Designing a nanobody against a cold-shock protein, mutant by mutant

The target is a cold-shock protein from Nitrobacteraceae, and the binder is a nanobody.

Target sequence: MRSSGRVKFFSDRGFGFVIVDGGGEVFIHRSDLQESCRVDGELTLRPDDLVEFDVVDAGRGPRAVSVSREVCDAPTS

Starting nanobody: QVQLVESGGGLVQAGGSLRLSCAASGFTTLNYVVYWYRQAPGKEREWVAAIVVSTGFTEYADSVKGRFTISRDNAKNTVYLQMNSLKPEDTAVYYCYVEDARSYWGQGTQVTVSA

Modelled complex:
């Protein structure tokens, strides 16, 4: 089941949190970003980016996986 | 209001071990990331390790993988860096760095590894 949210922060080391629609925050790591999150050759996110993701909880707290950016500027130049 | 206090640095012979501590106060949730950075004289500050406090997810720089372990004790609001098999090139001031949309640096603790 896909969730959606807004990026709270995402560091240059690849760690961040997303504010989940409906409440709460969930950890996000660069390794879980899908290709729609690539900007100028790097998988990354910026504060306030809108994202969709699955939430998994293997007993260590919730984590976003398969993260895609809902509103991405496609590379056109 | 957020405060970070590092401790545990010192002098140790090559091959020895040290454990650094970073006590964090002033946070209301566990939704933050703790990093260790280090800076040797004449060099740029470099990332060493990170832990996501809420989940325990960790990542390490290649130069320390297998020798250093980052861990947490959330009941004490403290993150540890266990440093084993120390080498003279690990000599540096080690900084705790915390991120939760804002950034906070500790004061640093000196680690010196003698040959």
């Amino acid at each position: 089941m896909r969730s959606s949210g807004r990026v709270k922060f995402f560091s240059d080391r690849g760690f961040g949190f997303v504010i989940v629609d409906g409440g709460g925050e969930v950890f996000i790591h660069r390794s879980d970003l899908q290709e729609s999150c690539r900007v100028d050759g790097e998988l990354t996110l910026r504060p306030d980016d809108l994202v969709e993701f699955d939430v998994v909880d293997a007993g260590r707290g919730p984590r976003a996986v398969s993260v895609s950016r809902e509103v991405c500027d496609a590379p056109t130049s | 209001q957020v405060q970070l206090v590092e401790s545990g640095g010192g002098l140790v012979q090559a091959g020895g071990s040290l454990r650094l501590s970073c006590a964090a106060s002033g946070f209301t949730t566990l939704n933050y990331v703790v990093y260790w950075y280090r800076q040797a004289p004449g060099k740029e500050r470099e990332w060493v390790a990170a832990i996501v406090v809420s989940t325990g997810f960790t990542e390490y720089a290649d130069s320390v993988k297998g020798r250093f372990t980052i861990s947490r004790d959330n009941a004490k609001n403290t993150v540890y860096l266990q440093m084993n098999s120390l080498k003279p090139e690990d000599t540096a001031v080690y900084y705790c760095y915390v991120e939760d949309a804002r950034s906070y640096w500790g004061q640093g603790t000196q680690v010196t590894v003698s040959a």

Every structure and every binding outcome below was computed, not measured in the laboratory.

1. The first mutant carried Y35R and G56F. In the starting design, Y35, in CDR1, hydrogen-bonded to the target's S11 and packed against its R13 and F15, while G56, in CDR2, only grazed R60. The mutant was predicted to bind far more weakly, so the start remained the best design so far. Its modelled pose was too uncertain to give new contacts. One likely problem is that R35 put a positive charge near the target's R13, which is also positive.

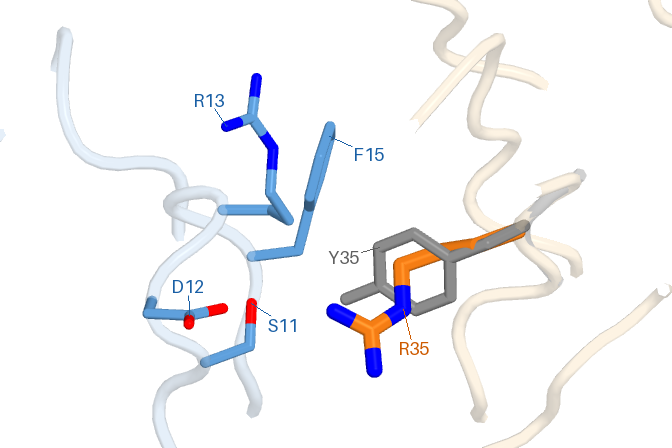
Y35R beside the target's S11, D12, R13 and F15, laid onto the earlier pose, with the old side chain in gray, the new one in orange and the target in blue. Here and below, any dashes link polar atoms that lie close in one sampled model; the text goes by what most predictions agree on, which may be fewer bonds.

2. The next mutant combined N31R with Y35M. N31, in CDR1, packed on the target's F17 and hydrogen-bonded to E25; Y35 made the contacts with S11, R13 and F15 described above. Computed binding went down sharply, and neither mutation was kept. No reliable contacts could be read from the model. Methionine has no group that could replace tyrosine's hydrogen bond to S11, which may be part of the reason. A positive charge at 31, near the negative E25, was not enough to rescue the pair.

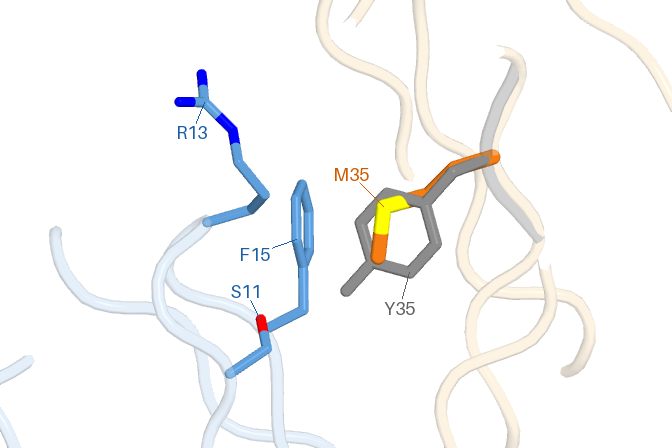
Y35M beside the target's S11, R13 and F15, laid onto the earlier pose.

3. V52A and F57A trimmed two CDR2 side chains. V52 packed on the target's F15, F17 and F27, and F57 lay against F15, F27, H29 and R63. This mutant underperformed the best design so far in silico, by a plain margin, and was dropped. Its pose was not trustworthy enough to list contacts. Alanine is much smaller than either valine or phenylalanine, so the pair probably gave up nonpolar contact with the target's aromatic residues.

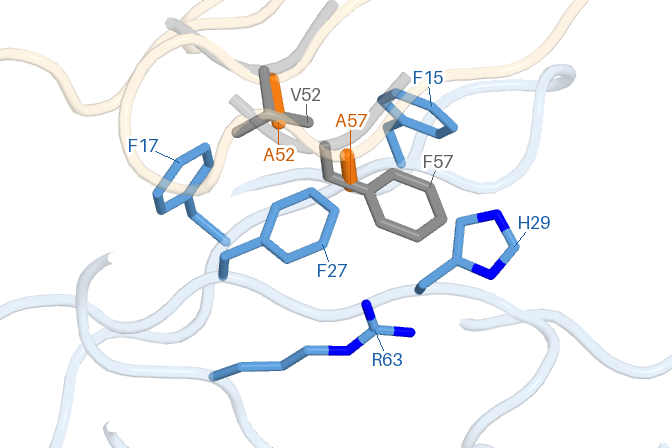
V52A and F57A near the target's F15, F17, F27, H29 and R63.

4. Three mutations came together here: N31M, G56T and E59M. N31 touched the target's F17 and E25, G56 grazed R60, and E59, in CDR2, packed on F15 and hydrogen-bonded to H29. The mutant was expected to have greatly reduced affinity, and the start was retained. The model gave no dependable new contacts. Methionine at 59 cannot keep a polar bond to H29, a plausible contributor, though the three mutations were not separated.

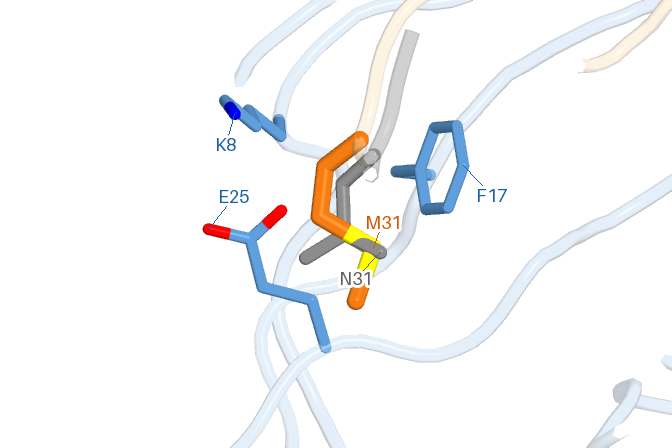
N31M near the target's K8, F17 and E25.

5. N31Y and T55I were tried together. N31 still had its packing on the target's F17 and its hydrogen bond to E25; T55, in CDR2, packed on F27 and made a hydrogen bond to R60 through its own backbone. This mutant was predicted to improve binding and became the best design so far, with both mutations carried forward. Y31 packed on F17 and E25, without the earlier hydrogen bond, and I55 packed on F27, R60 and G61. The likely gain is more nonpolar and aromatic surface against the target, but the two contributions cannot be told apart.

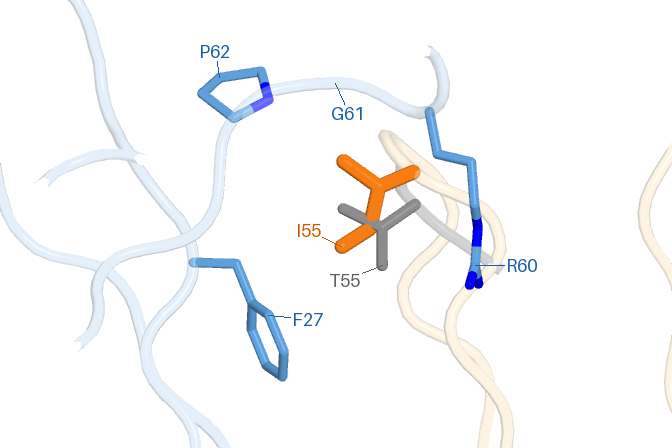
T55I near the target's F27, R60, G61 and P62.

6. V53G, D100T and R102N followed. V53, in CDR2, and R102, in CDR3, had no steady contact with the target, and D100, also in CDR3, only skimmed K8 and F9. Even so, the mutant was predicted to bind far more weakly, and the best design so far stood. Its contacts could not be placed with confidence. The slight contacts of the old residues do not explain so large a loss.

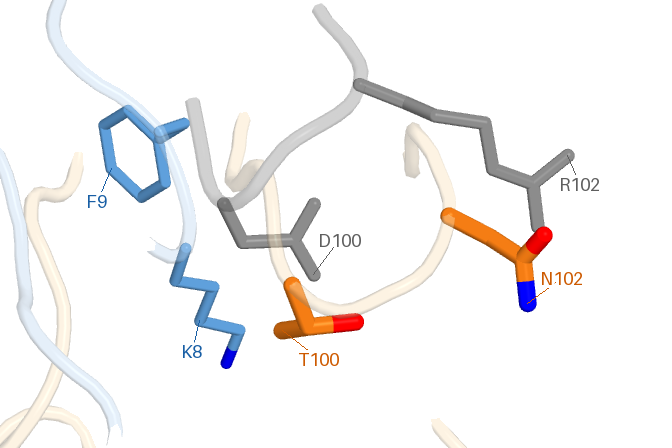
D100T and R102N near the target's K8 and F9.

7. Y31S, Y32W and D100L made up this mutant. Y31 packed on the target's F17 and E25, its CDR1 neighbor Y32 just reached F17, and D100 lightly touched K8 and F9. The result was a large drop in computed binding, and all three mutations were discarded. The new pose was unclear. Serine is small and not aromatic, so it could hardly replace Y31 against F17; what the other two did remains unknown.

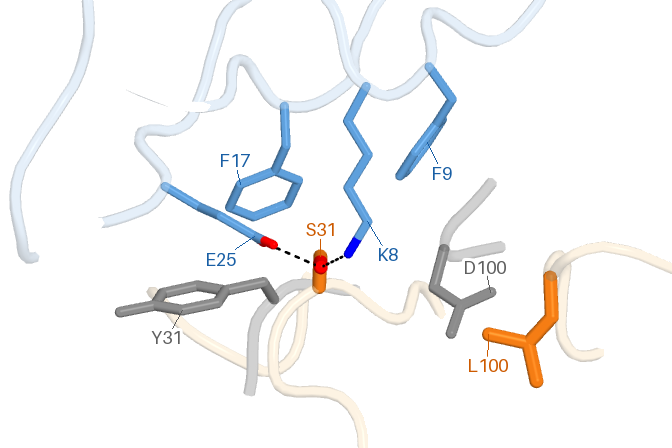
Y31S and D100L near the target's K8, F9, F17 and E25.

8. This mutant repeated V53G and D100T, now without R102N. As before, V53 had no steady target contact and D100 only brushed K8 and F9. It, too, was predicted to impair binding badly and was set aside. No settled set of contacts emerged. R102N was therefore not needed for the loss seen in mutant 6, but the contacts still do not say why this pair fared so poorly.

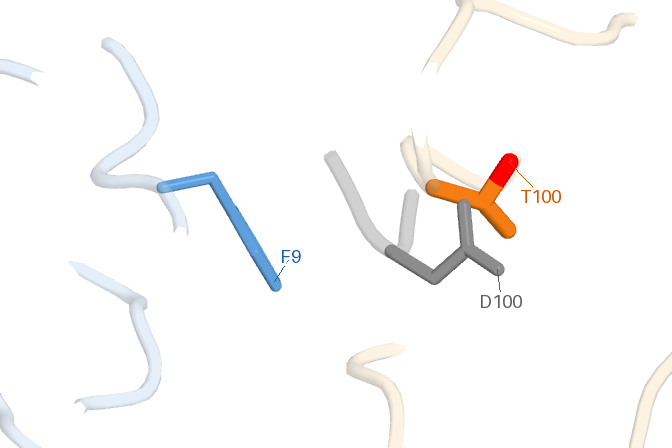
D100T near the target's F9, laid onto the earlier pose.

9. V52M and S54F enlarged two CDR2 side chains. V52 packed on the target's F15, F17 and F27, whereas S54 made only light contact with F17 and R60. The mutant substantially underperformed in silico, and the best design so far was unchanged. The model did not settle on a clear arrangement. Both new side chains are larger than the old ones and may have been too bulky for the space beside these phenylalanines.

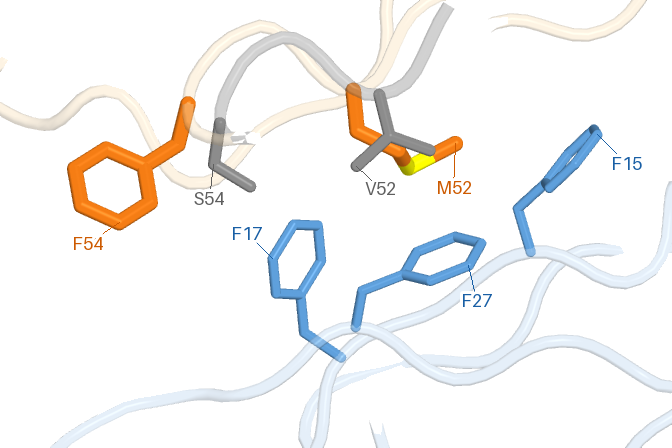
V52M and S54F near the target's F15, F17 and F27.

10. Here Y31K, V33L and G56S were combined. Y31 packed on the target's F17 and E25, V33, in CDR1, packed on F9 and F15, and G56 grazed R60. Affinity was expected to fall steeply, so none of the three was adopted. New contacts could not be assigned. Lysine has a charge opposite to E25's but lacks the aromatic ring that lay on F17, and that loss may have mattered more.

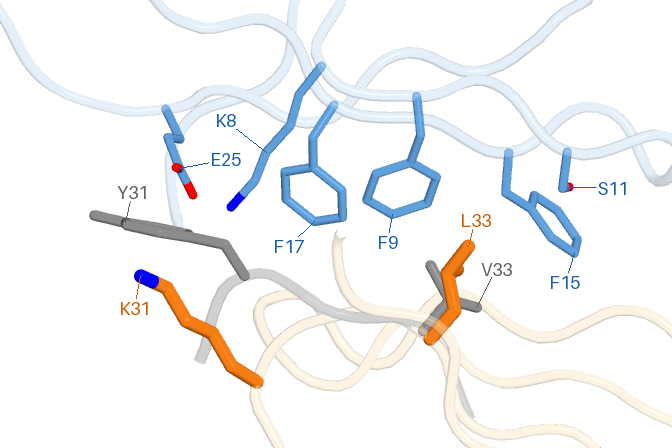
Y31K and V33L near the target's K8, F9, S11, F15, F17 and E25.

11. F57Q was paired with E99T. F57 packed on the target's F15, F27 and H29, and E99, in CDR3, packed on F9 and S11. Computed binding was much weaker, and the best design so far kept its place. The predicted pose was again too doubtful to interpret. Glutamine is polar and not aromatic, a poor substitute for phenylalanine among aromatic target residues, though E99T may have contributed.

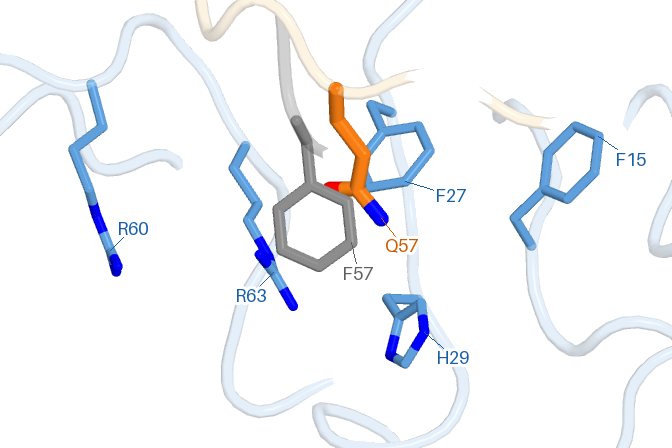
F57Q near the target's F15, F27, H29, R60 and R63.

12. Y32F and D100P were tested together. Y32 made slight contact with the target's F17, and D100 with K8 and F9. The mutant was predicted to bind far less tightly and was not carried forward. Its interface could not be resolved. Contacts this slight give no clear reason for so large an effect.

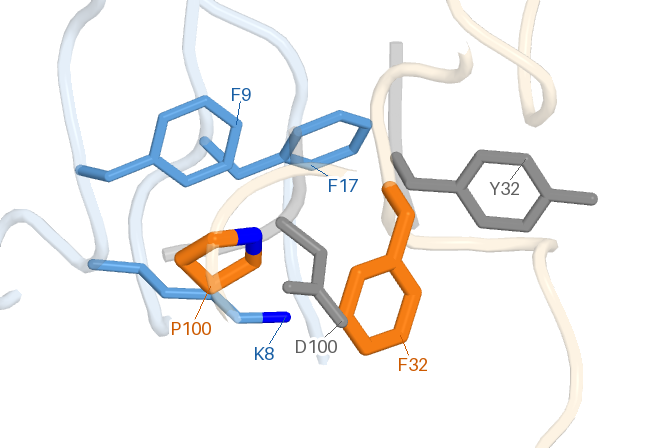
Y32F and D100P near the target's K8, F9 and F17.

13. Y31F and D100N were both small changes. Y31 packed on the target's F17 and E25, and D100 lightly touched K8 and F9. Predicted binding was about the same, so the best design so far was left as it was. F31 and N100 kept the contacts of the residues they replaced. This suggests that the ring at 31 matters more than its hydroxyl group, and that the negative charge at 100 is not essential.

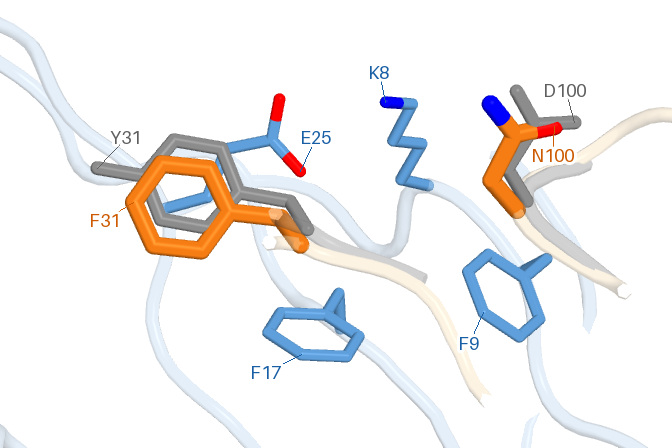
Y31F and D100N near the target's K8, F9, F17 and E25.

14. V34A, V53G and D100T came together. Neither V34, in CDR1, nor V53 had a steady target contact, and D100 only touched K8 and F9. This mutant outperformed the best design so far in silico and replaced it, carrying all three mutations forward. A34 and G53 still made no steady contact, and T100 just reached F9. Elsewhere, S54 now packed on F17, while A101, in CDR3, lost its packing on F9. Since V53G and D100T had failed without V34A in mutant 8, the alanine appears to have made the difference in their company. Its effect is probably indirect, and the contacts do not explain it.

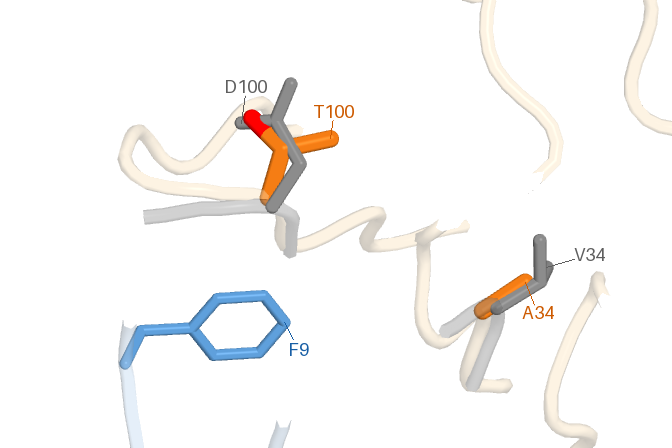
V34A and D100T, with the target's F9.

15. V33M and F57D were next. V33 packed on the target's F9 and F15, and F57 on F15, F27 and H29. The mutant was predicted to bind far more weakly, and both mutations were rejected. The model offered no firm contacts. Aspartate places a negative charge where an aromatic ring had faced mostly aromatic residues, a likely part of the loss.

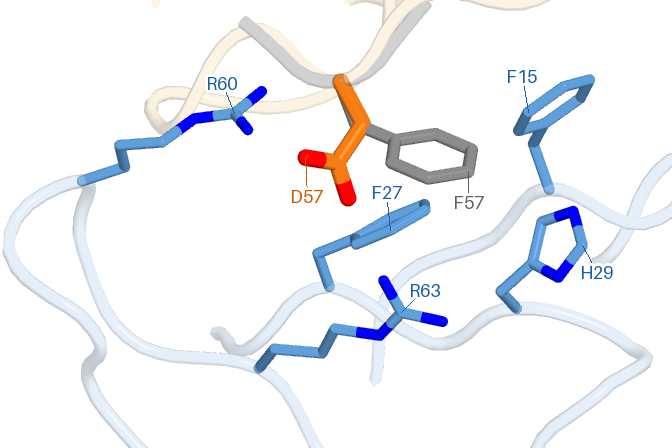
F57D near the target's F15, F27, H29, R60 and R63, laid onto the earlier pose.

16. Y31H and F57Y each exchanged one ring for another. Y31 packed on the target's F17 and E25, and F57 on F15, F27 and H29. Computed binding barely moved, and the best design so far stayed in place. H31 and Y57 preserved those contacts, although A101 lost its packing on K8. An aromatic side chain at each position seems to be enough.

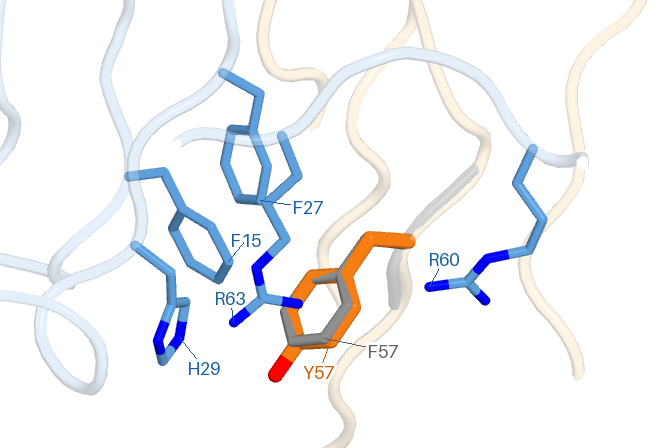
F57Y near the target's F15, F27, H29, R60 and R63.

17. Y31N, I55V and T100D were combined. Y31 packed on the target's F17 and E25; I55 packed on F27, R60 and G61, with a backbone hydrogen bond to R60; T100 touched F9 lightly. The mutant was predicted to bind more weakly, by a plain margin, and was not kept. N31 gained a hydrogen bond to E25, F57 reached R63 and A101 reached F9, but V55 no longer touched R60, and G56 lost its backbone hydrogen bond to R60. Valine's smaller size may explain part of the lost contact.

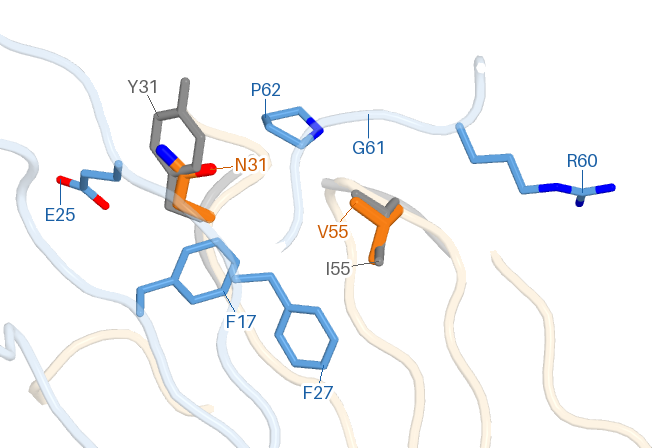
Y31N and I55V near the target's F17, E25, F27, R60, G61 and P62.

18. The last mutant carried L30Y and Y31F. L30, in CDR1, skimmed the target's F17, while Y31 packed on F17 and E25. Affinity was expected to be greatly reduced, and neither mutation was retained. The new contacts could not be determined. Because Y31F had been tolerated alongside D100N in mutant 13, suspicion falls on the bulkier L30Y, though that earlier test was made in a different background.

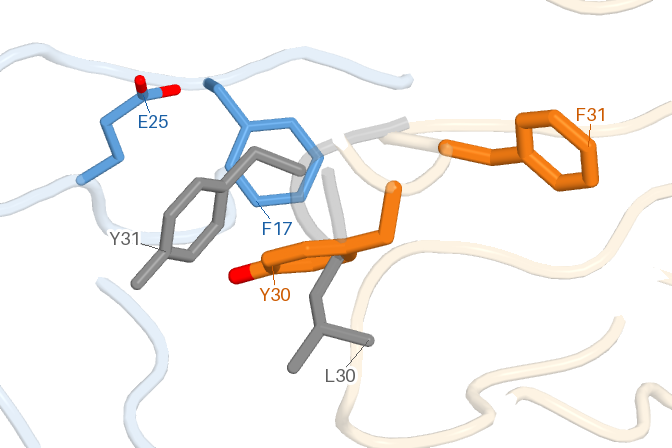
L30Y and Y31F near the target's F17 and E25, laid onto the earlier pose.

The best design overall was mutant 14, which differs from the start by N31Y, V34A, V53G, T55I and D100T. It was predicted to bind far more tightly than the start, with moderate confidence in its modelled interface.

Final nanobody: QVQLVESGGGLVQAGGSLRLSCAASGFTTLYYVAYWYRQAPGKEREWVAAIVGSIGFTEYADSVKGRFTISRDNAKNTVYLQMNSLKPEDTAVYYCYVETARSYWGQGTQVTVSA

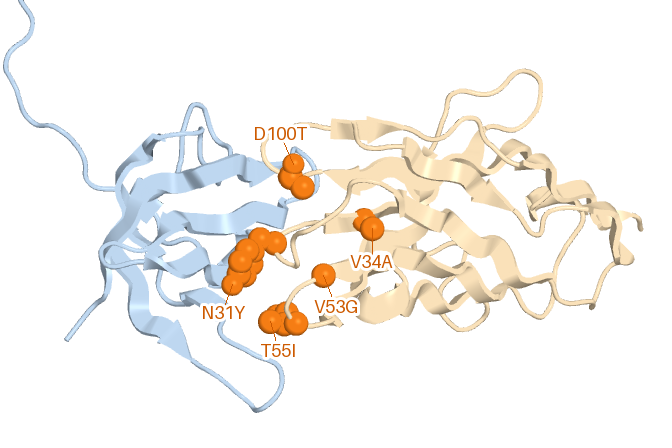
The whole final complex, with the target in pale blue, the nanobody in pale orange and the side chains that differ from the start as orange spheres.

What this target wants from a binder

The predictions favor a largely nonpolar, aromatic surface against the target's F9, F15, F17 and F27, with a few polar bonds at its edges. At 31, an aromatic residue is favored: Y, F and H held up in at least one mutant each, while S, K and N appeared only in weaker ones. At 57, F and Y served equally well, whereas A, Q and D all came with losses. Position 55 seems to suit isoleucine, which packs on F27, R60 and G61.

Y35 and E59 are best kept for their bonds to S11 and H29, and V33 and V52 for their modest size among the phenylalanines. E99 also looks worth keeping. These lessons are tentative, because every replacement was tested alongside others. The same doubt applies to G56, whose larger substitutes appeared only in losing mutants.

The predictions advise against placing charge or extra bulk among the target's aromatic residues, and against a positive charge near R13. Positions away from the interface also deserve care: V53G and D100T did badly without V34A and well with it, so such mutations are best judged in combination.